User: The target is a DksA C4-type domain-containing protein: MMSELEQLKEDICMKSFGRSRNLALAAGQCVKCGTYDLDFRDEPSQREYKLTVWCQSCQDDFFGLGSDGEIAWEEDED

The starting antibody Fv, numbered sequentially along each chain, is: VH: EVKLEESGGGLVQPGGSMKLSCVASGISFDDYSFSWVRQSPEKGLEWVAEILNKPAGYATHYAASVKGRFTISRDDSKSSVYLQMNNLRPEDTGIYYCTTPSQSHYALDYWGQGTSLTVSS VL: DIVLTQSPASLAVSLGQRATISCRASESIEGNGDSLLNWFQQRPGQPPKLLIYAASNLESGVPARFSGSGSGTDFSLNIHPMEEDDTAMYFCQQLYKGVRTFGGGTKLEIK

The predicted pose of the binder on its target:
């Protein structure tokens, strides 16, 4: 039985990305970009996937990180 | 009502090329990924290729048997999916279906009626 | 690639009786507690039609006499009671990790 919280996560992903969160998680897929390439840098990223269903690249984009896991600052001298 | 209509099949010699088309209607095309699945008496149903939507960078995936020979593409402005097939072999013979997974959390695939490809000398 | 082995290849069942079709995966297809194993019906001259998704969920508009069960590697499609309209080819399909594969099919007919 799906909890109300899990149903809300499913609904948000369907609306935001056009993709079922539950299906992506079960298929080993990123719910945001759709990639099946789920190589993670570390355990925190793997746990984040279980929560967000985002691949490493989508996690990095959201947190502003580069491919090496460091903060990726666009140089903006305002 | 979702409709997927394939075209472009026919008879071709080994080593030849063919391009299949699939026109989709009854859906917001930009929100969907699309796949080609083929069917032959010898091998049954066989997934061939997939192309994802724009938020997914139009990522493509191929079955090992066709990788390097087939190219899936899409044109969102025409609600169309294509399969360019090069260096065709007799084992590529079959009915080619255009498919799309449903938006439900446990997938409902929509299928076209199929277009026939025969690769024979 | 994950190989799906269906059995039997052909099955004849009397009207009103139970038909059982098996699908076995070469490795577990369970992801996060779900097995993405679908069942399709294909009548002559038609494309496949989805019957069961994620092992046991009945697709909308499909009669309740169809049911699916199993997890991990072993799955079954049951039809009870068997009706004339159920004469068709039946295929299992898995969706694990992007590589989609199908079973070889089972021809079901009235005895």
């Amino acid at each position: 039985m799906m909890s109300e919280l899990e149903q809300l996560k499913e609904d948000i992903c369907m609306k935001s990305f056009g993709r079922s969160r539950n299906l992506a998680l079960a298929a080993g897929q990123c719910v945001k970009c759709g990639t099946y390439d789920l190589d993670f840098r570390d355990e925190p990223s793997q746990r984040e996937y279980k929560l967000t269903v985002w691949c490493q690249s989508c996690q990095d984009d959201f947190f502003g990180l580069g491919s090496d896991g460091e903060i990726a600052w666009e140089e903006d001298e305002d | 009502e979702v409709k997927l209509e394939e075209s472009g099949g026919g008879l071709v010699q080994p080593g030849g090329s063919m391009k299949l088309s699939c026109v989709a209607s009854g859906i917001s095309f930009d929100d969907y990924s699309f796949s080609w699945v083929r069917q032959s008496p010898e091998k049954g149903l066989e997934w061939v290729a997939e192309i994802l939507n724009k938020p997914a960078g139009y990522a493509t995936h191929y079955a090992a048997s066709v990788k390097g020979r087939f190219t899936i593409s899409r044109d969102d402005s025409k609600s169309s999916v294509y399969l360019q097939m090069n260096n065709l072999r007799p084992e590529d013979t079959g009915i080619y279906y255009c498919t799309t997974p449903s938006q439900s959390h446990y997938a409902l695939d929509y299928w076209g009626q199929g277009t026939s490809l025969t690769v024979s000398s | 690639d994950i190989v799906l082995t269906q059995s039997p290849a052909s099955l004849a069942v009397s009207l009103g009786q139970r038909a059982t079709i098996s699908c076995r995966a070469s490795e577990s297809i369970e992801g996060n507690g779900d097995s993405l194993l679908n069942w399709f019906q294909q009548r002559p001259g038609q494309p496949p039609k989805l019957l069961i998704y994620a092992a046991s969920n009945l697709e909308s508009g499909v009669p309740a006499r169809f049911s699916g069960s199993g997890s991990g590697t072993d799955f079954s499609l049951n039809i009870h009671p068997m009706e004339e309209d159920d004469t068709a080819m039946y295929f299992c399909q898995q969706l694990y990790k992007g590589v989609r594969t199908f079973g070889g099919g089972t021809k079901l007919e009235i005895k």

All structures and binding effects here come from computation, not measurement.

Following VL D34V, how does binding compare with the starting template?

Reply: It is predicted to be better, so the swap is kept. The CDR-L1 aspartate only grazes target A26, whereas valine packs against it. A nonpolar side chain probably suits alanine's methyl group better than a carboxylate does.

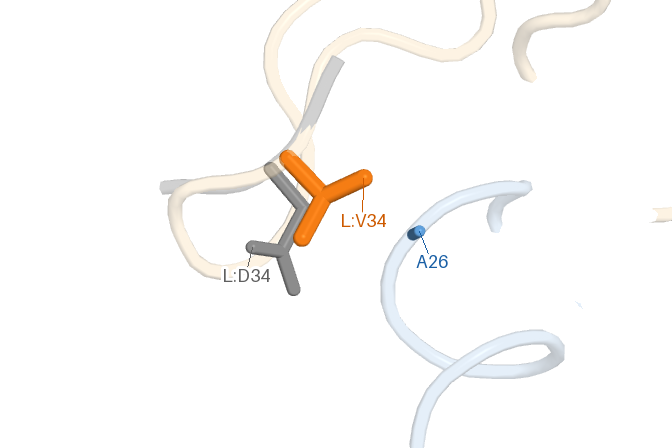
VL D34V beside target A26, with the old side chain gray, the new one orange and the target blue. Throughout, dashed lines are the polar contacts of just the one model drawn; only those that persist from model to model count as bonds in the text.

User: Where does VL N32Y land relative to the template?

Reply: Below it in predicted binding, so asparagine stays. Both residues pack on target L25, and tyrosine also reaches target Y49 and K50. The added contacts don't explain the decline.

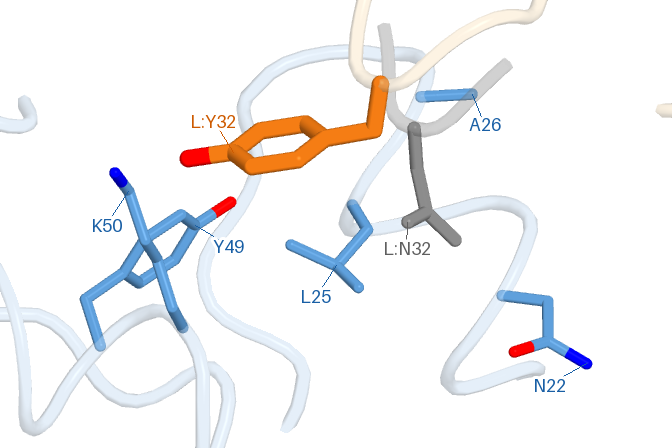
VL N32Y with target L25, Y49 and K50.

User: In what direction, if any, does VH P55E+Q103N+Y106L move binding?

Reply: Upward, as modelled, and this becomes the template. In CDR-H2, proline only brushes target C33, while E55 packs there and forms a salt bridge with target K32. In CDR-H3, position 103 shifts its faint contact from target L23 to G18, R19 and S20. VH L106 keeps tyrosine's contact with target L23, leaves A27, and packs on Q29 instead of hydrogen bonding to it.

Elsewhere, VH L52, A56 and S104 gain target T35, C33 and M14 respectively, while VH H61 loses target Y36. No single swap can take the credit.

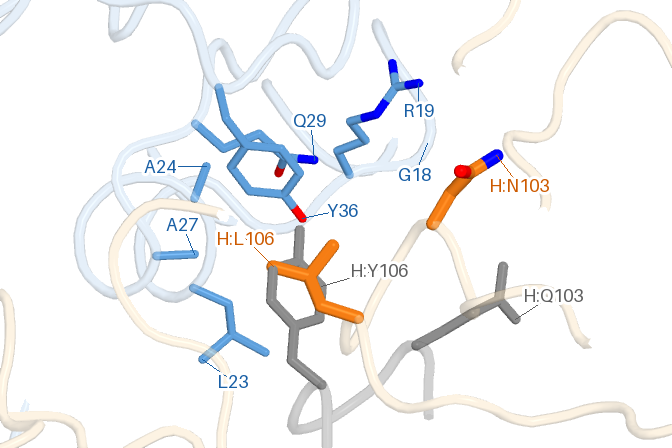
VH Q103N+Y106L with target G18, R19, L23, A27 and Q29.

User: Is VH S104M + VL L95P+G98D favourable or unfavourable?

Reply: Strongly unfavourable in the prediction, so it is dropped. In the template, VH S104 rests on target M14, VL L95 on target A27 and Y36, and VL G98 shares a backbone hydrogen bond with target A27. The variant cannot be placed reliably. Adding proline or removing glycine might distort CDR-L3.

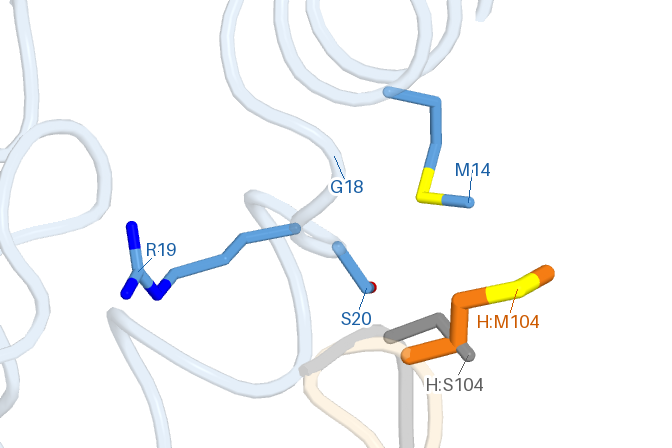
VH S104M with target M14, G18, R19 and S20.

User: How does VH L52F+N103Q + VL L95F compare with the template?

Reply: It is expected to bind far worse and is discarded. VH F52 adds target Y36 to leucine's contact with T35, VH 103 remains marginal, and VL F95 keeps target A27 and Y36. However, VH E55 loses target K32 and C33, and VH A56 also leaves C33. The larger rings may displace CDR-H2.

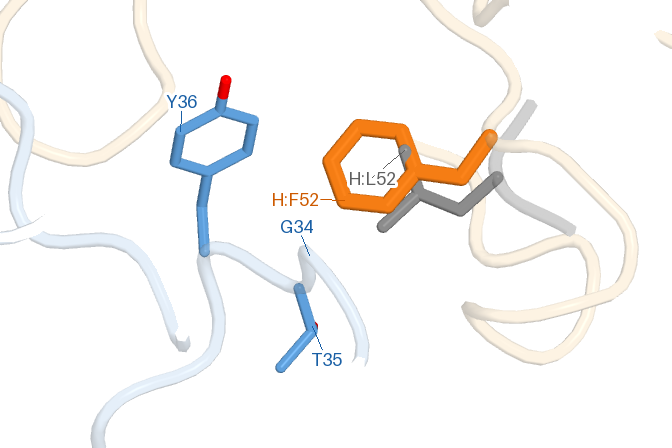
VH L52F with target G34, T35 and Y36.

User: Where does VH A56V land?

Reply: Far below the template in computed binding, so alanine stays. Alanine fits against target C33 and T35, but valine retains only C33. The VH E55 salt bridge disappears, as does a hydrogen bond from VL N32 to the target N22 backbone. There seems to be little room for branching here.

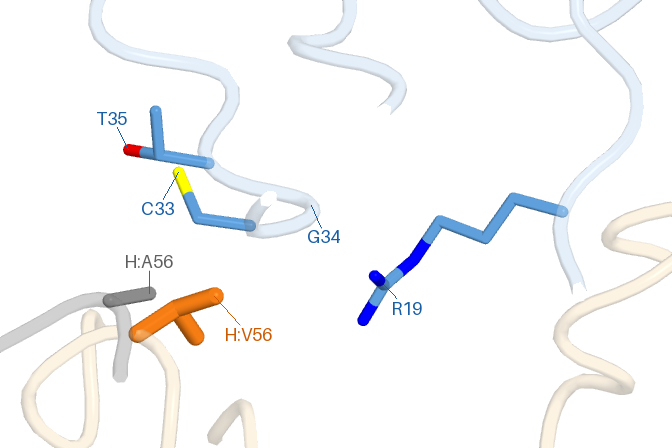
VH A56V with target C33, G34 and T35.

User: Which way, if any, does VH L106F + VL G31V move binding?

Reply: Sharply downward, by prediction, and neither swap is kept. VH L106 lies against target L23 and Q29, while VL G31 skims target A26. The variant has no dependable bound arrangement, so its contacts cannot show which swap is responsible.

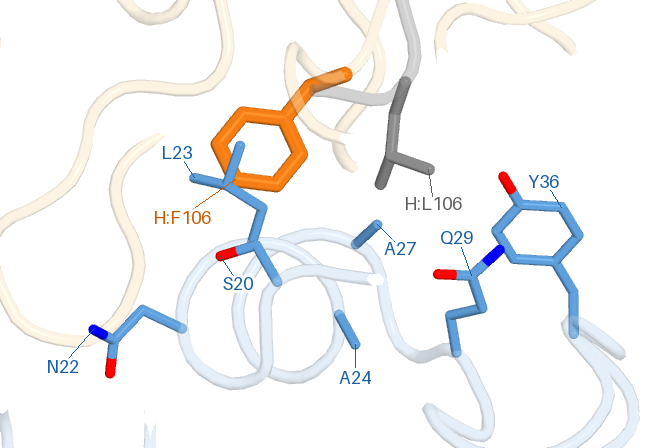
VH L106F overlaid on the template's pose, with target L23, A27 and Q29.

User: Does VL G31R help or hurt?

Reply: It helps predicted binding and joins the template. Arginine packs on target A26, which glycine hardly reaches. VH L52 moves from target T35 to Y36, VH H61 regains Y36, and VH S104 gains a backbone hydrogen bond with target S20. VH A56 leaves target C33 and the VH E55 salt bridge breaks, so that bridge appears dispensable.

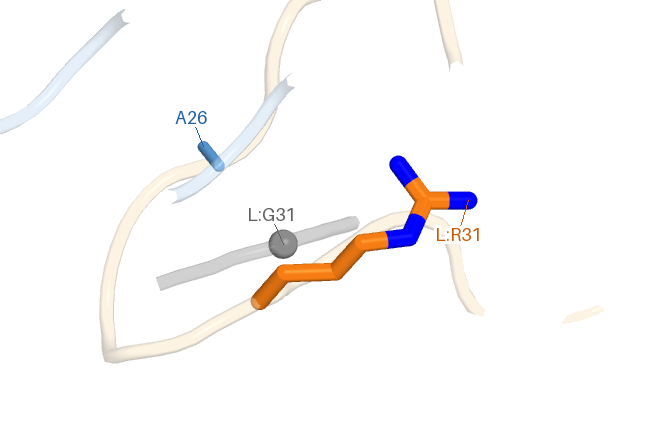
VL G31R beside target A26.

User: Following VH S104T, how does binding compare?

Reply: It is modelled as comparable, and serine stays. Both residues pack on target M14 and hydrogen bond with target S20. That bond joins the backbones, which may be why an extra methyl matters little.

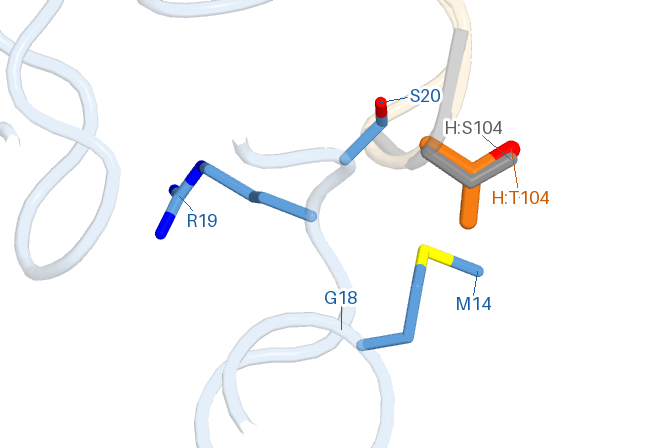
VH S104T with target M14 and S20.

User: Where does VH N103S+L106G + VL K97S land?

Reply: Far below the template in predicted binding, so it is set aside. Beforehand, VH N103 brushes target G18 and R19, VH L106 packs on target L23 and Q29, and the VL K97 backbone bonds to target A27. No trustworthy pose emerges afterward. Glycine plausibly removes packing and loosens CDR-H3, though its effect is not isolated.

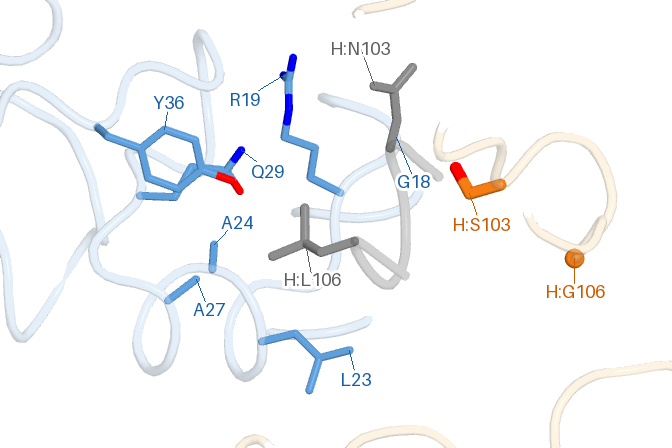
VH N103S+L106G overlaid on the template's pose, with target G18, R19, L23 and Q29.

User: In what direction, if any, does VL R31E+L95F+Y96I move binding?

Reply: Steeply downward, as computed, and the template stands. VL E31 still packs on target A26, and VL F95 adds target Y36 to A27, but VL I96 loses most of tyrosine's contact with A27. VH H61 leaves target Y36, and VH S104 loses its bond with target S20. These losses may outweigh the gain.

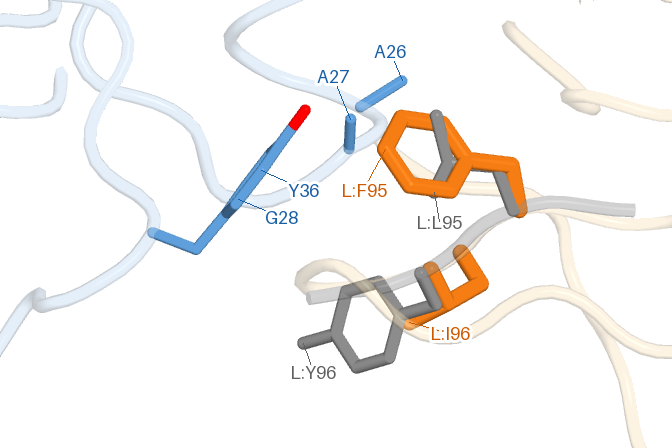
VL L95F+Y96I with target A27 and Y36.

User: Is VH E50Y favourable or unfavourable?

Reply: It is predicted to be very unfavourable, so glutamate stays. This CDR-H2 residue only just reaches target Y36, and the variant cannot be positioned with confidence. The ring may crowd the site, or the charge may matter; the contacts don't say.

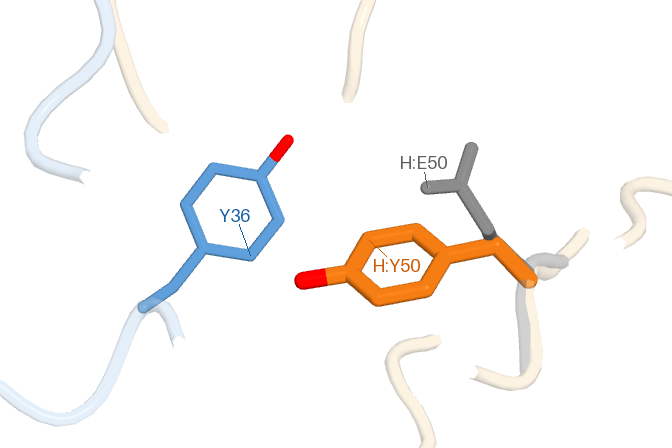
VH E50Y overlaid on the template's pose, beside target Y36.

User: Following VL N32Y+L36V, how does the binder compare?

Reply: It is expected to bind better, and both swaps carry forward. VL Y32 packs on target L25, as asparagine does. The shorter VL V36 releases target L23 but holds A26 and A27, and VL L95 gains target Y36.

Unlike in its earlier trial, tyrosine does not pack on target Y49 or K50. Valine may let CDR-L1 settle differently, but the template has also changed in between.

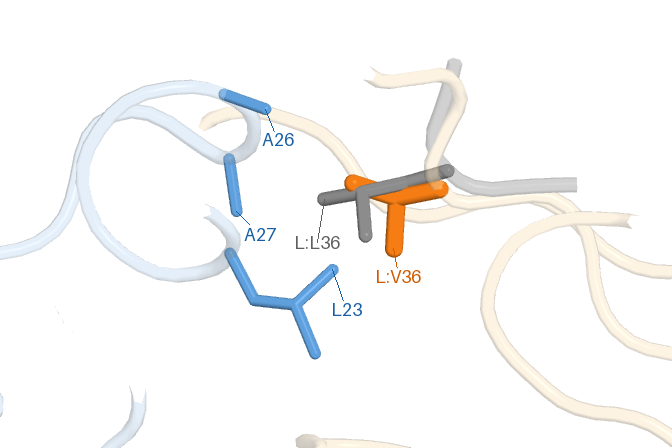
VL L36V with target L23, A26 and A27.

User: Where does VL L95W land?

Reply: Far below the template in modelled binding, so leucine stays. Tryptophan keeps target A27 and Y36 and adds L23, while the VH E55 salt bridge and VH A56 contact with target C33 return. Yet VH H61 loses target Y36, VH L106 loses target Q29, and VH S104 loses a backbone bond with target G18. The bulky ring probably pushes these partners apart.

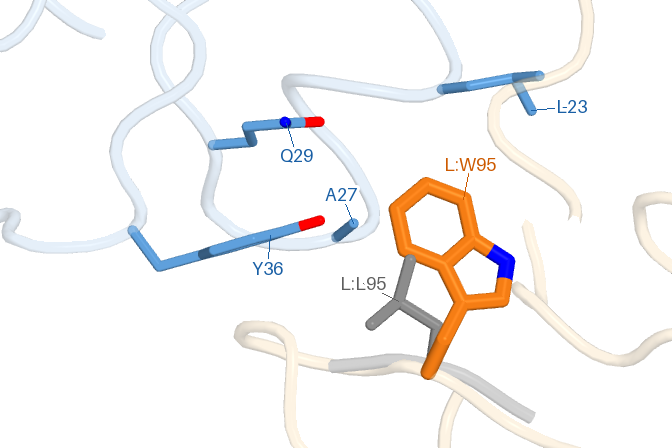
VL L95W with target L23, A27, Q29 and Y36.

User: Which way, if any, does VL Y32F move binding?

Reply: Predicted binding stays about level, and tyrosine remains. Both rings cover target L25, with phenylalanine also reaching target K50. The hydroxyl seems to contribute little.

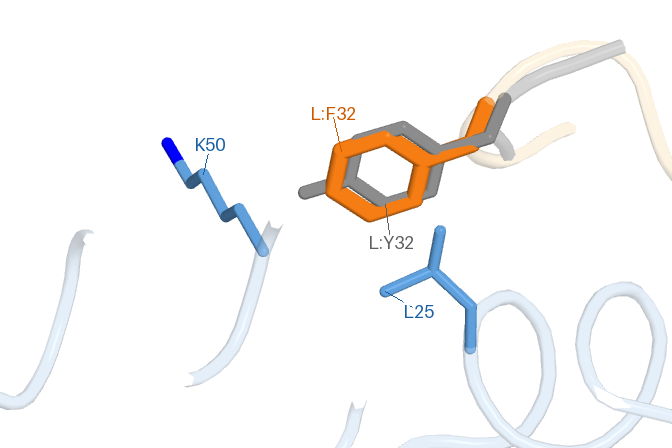
VL Y32F with target L25 and K50.

User: Is VL V34M favourable or unfavourable?

Reply: Neither; it looks neutral in the prediction, so valine stays. Methionine trades target A26 for N22 and L23, apparently an even exchange of packing.

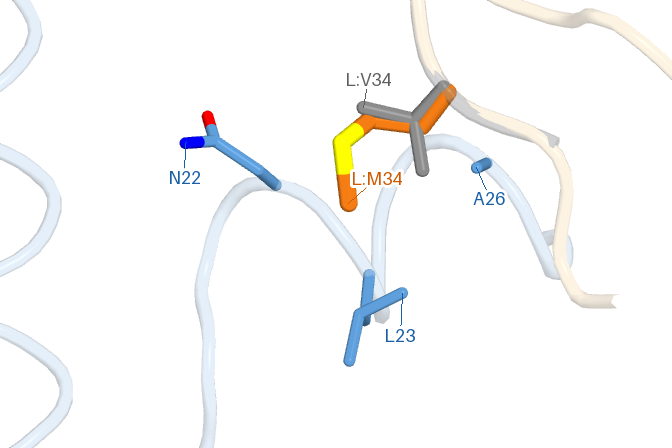
VL V34M with target N22, L23 and A26.

User: Which design is best overall, and what does this target want?

Reply: The best carries VH P55E+Q103N+Y106L and VL G31R+N32Y+D34V+L36V, and is predicted to bind far better than the start, with a confidently modelled interface: VH: EVKLEESGGGLVQPGGSMKLSCVASGISFDDYSFSWVRQSPEKGLEWVAEILNKEAGYATHYAASVKGRFTISRDDSKSSVYLQMNNLRPEDTGIYYCTTPSNSHLALDYWGQGTSLTVSS VL: DIVLTQSPASLAVSLGQRATISCRASESIERYGVSVLNWFQQRPGQPPKLLIYAASNLESGVPARFSGSGSGTDFSLNIHPMEEDDTAMYFCQQLYKGVRTFGGGTKLEIK

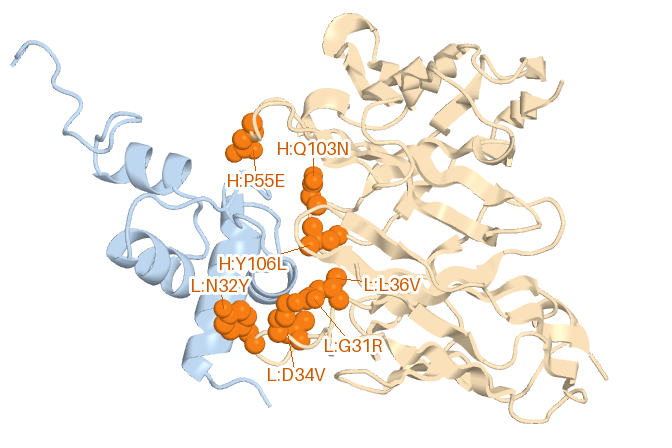
The final complex, with the target pale blue, the binder pale orange and changed side chains as orange spheres.

The predictions favour close packing along the target helix from L23 to A27. On VL, that means arginine at 31, which also hydrogen bonds to the target A26 backbone, a nonpolar residue at 34, and an aromatic at 32 together with valine at 36. VL L95, Y96 and the K97 backbone hold target A27, while VL framework Y53 meets target L23.

On VH, they favour leucine at 106 against target L23 and Q29, and serine or threonine at 104, whose backbone pairs with the target loop around S20. VH L52 and H61 pack on target Y36, VH E55 on target C33, and the small VH A56 on target T35.

They disfavour extra bulk at VH 50, VH 56 and VL 95. Phenylalanine or glycine at VH 106 also looks risky, though each appears only alongside other swaps.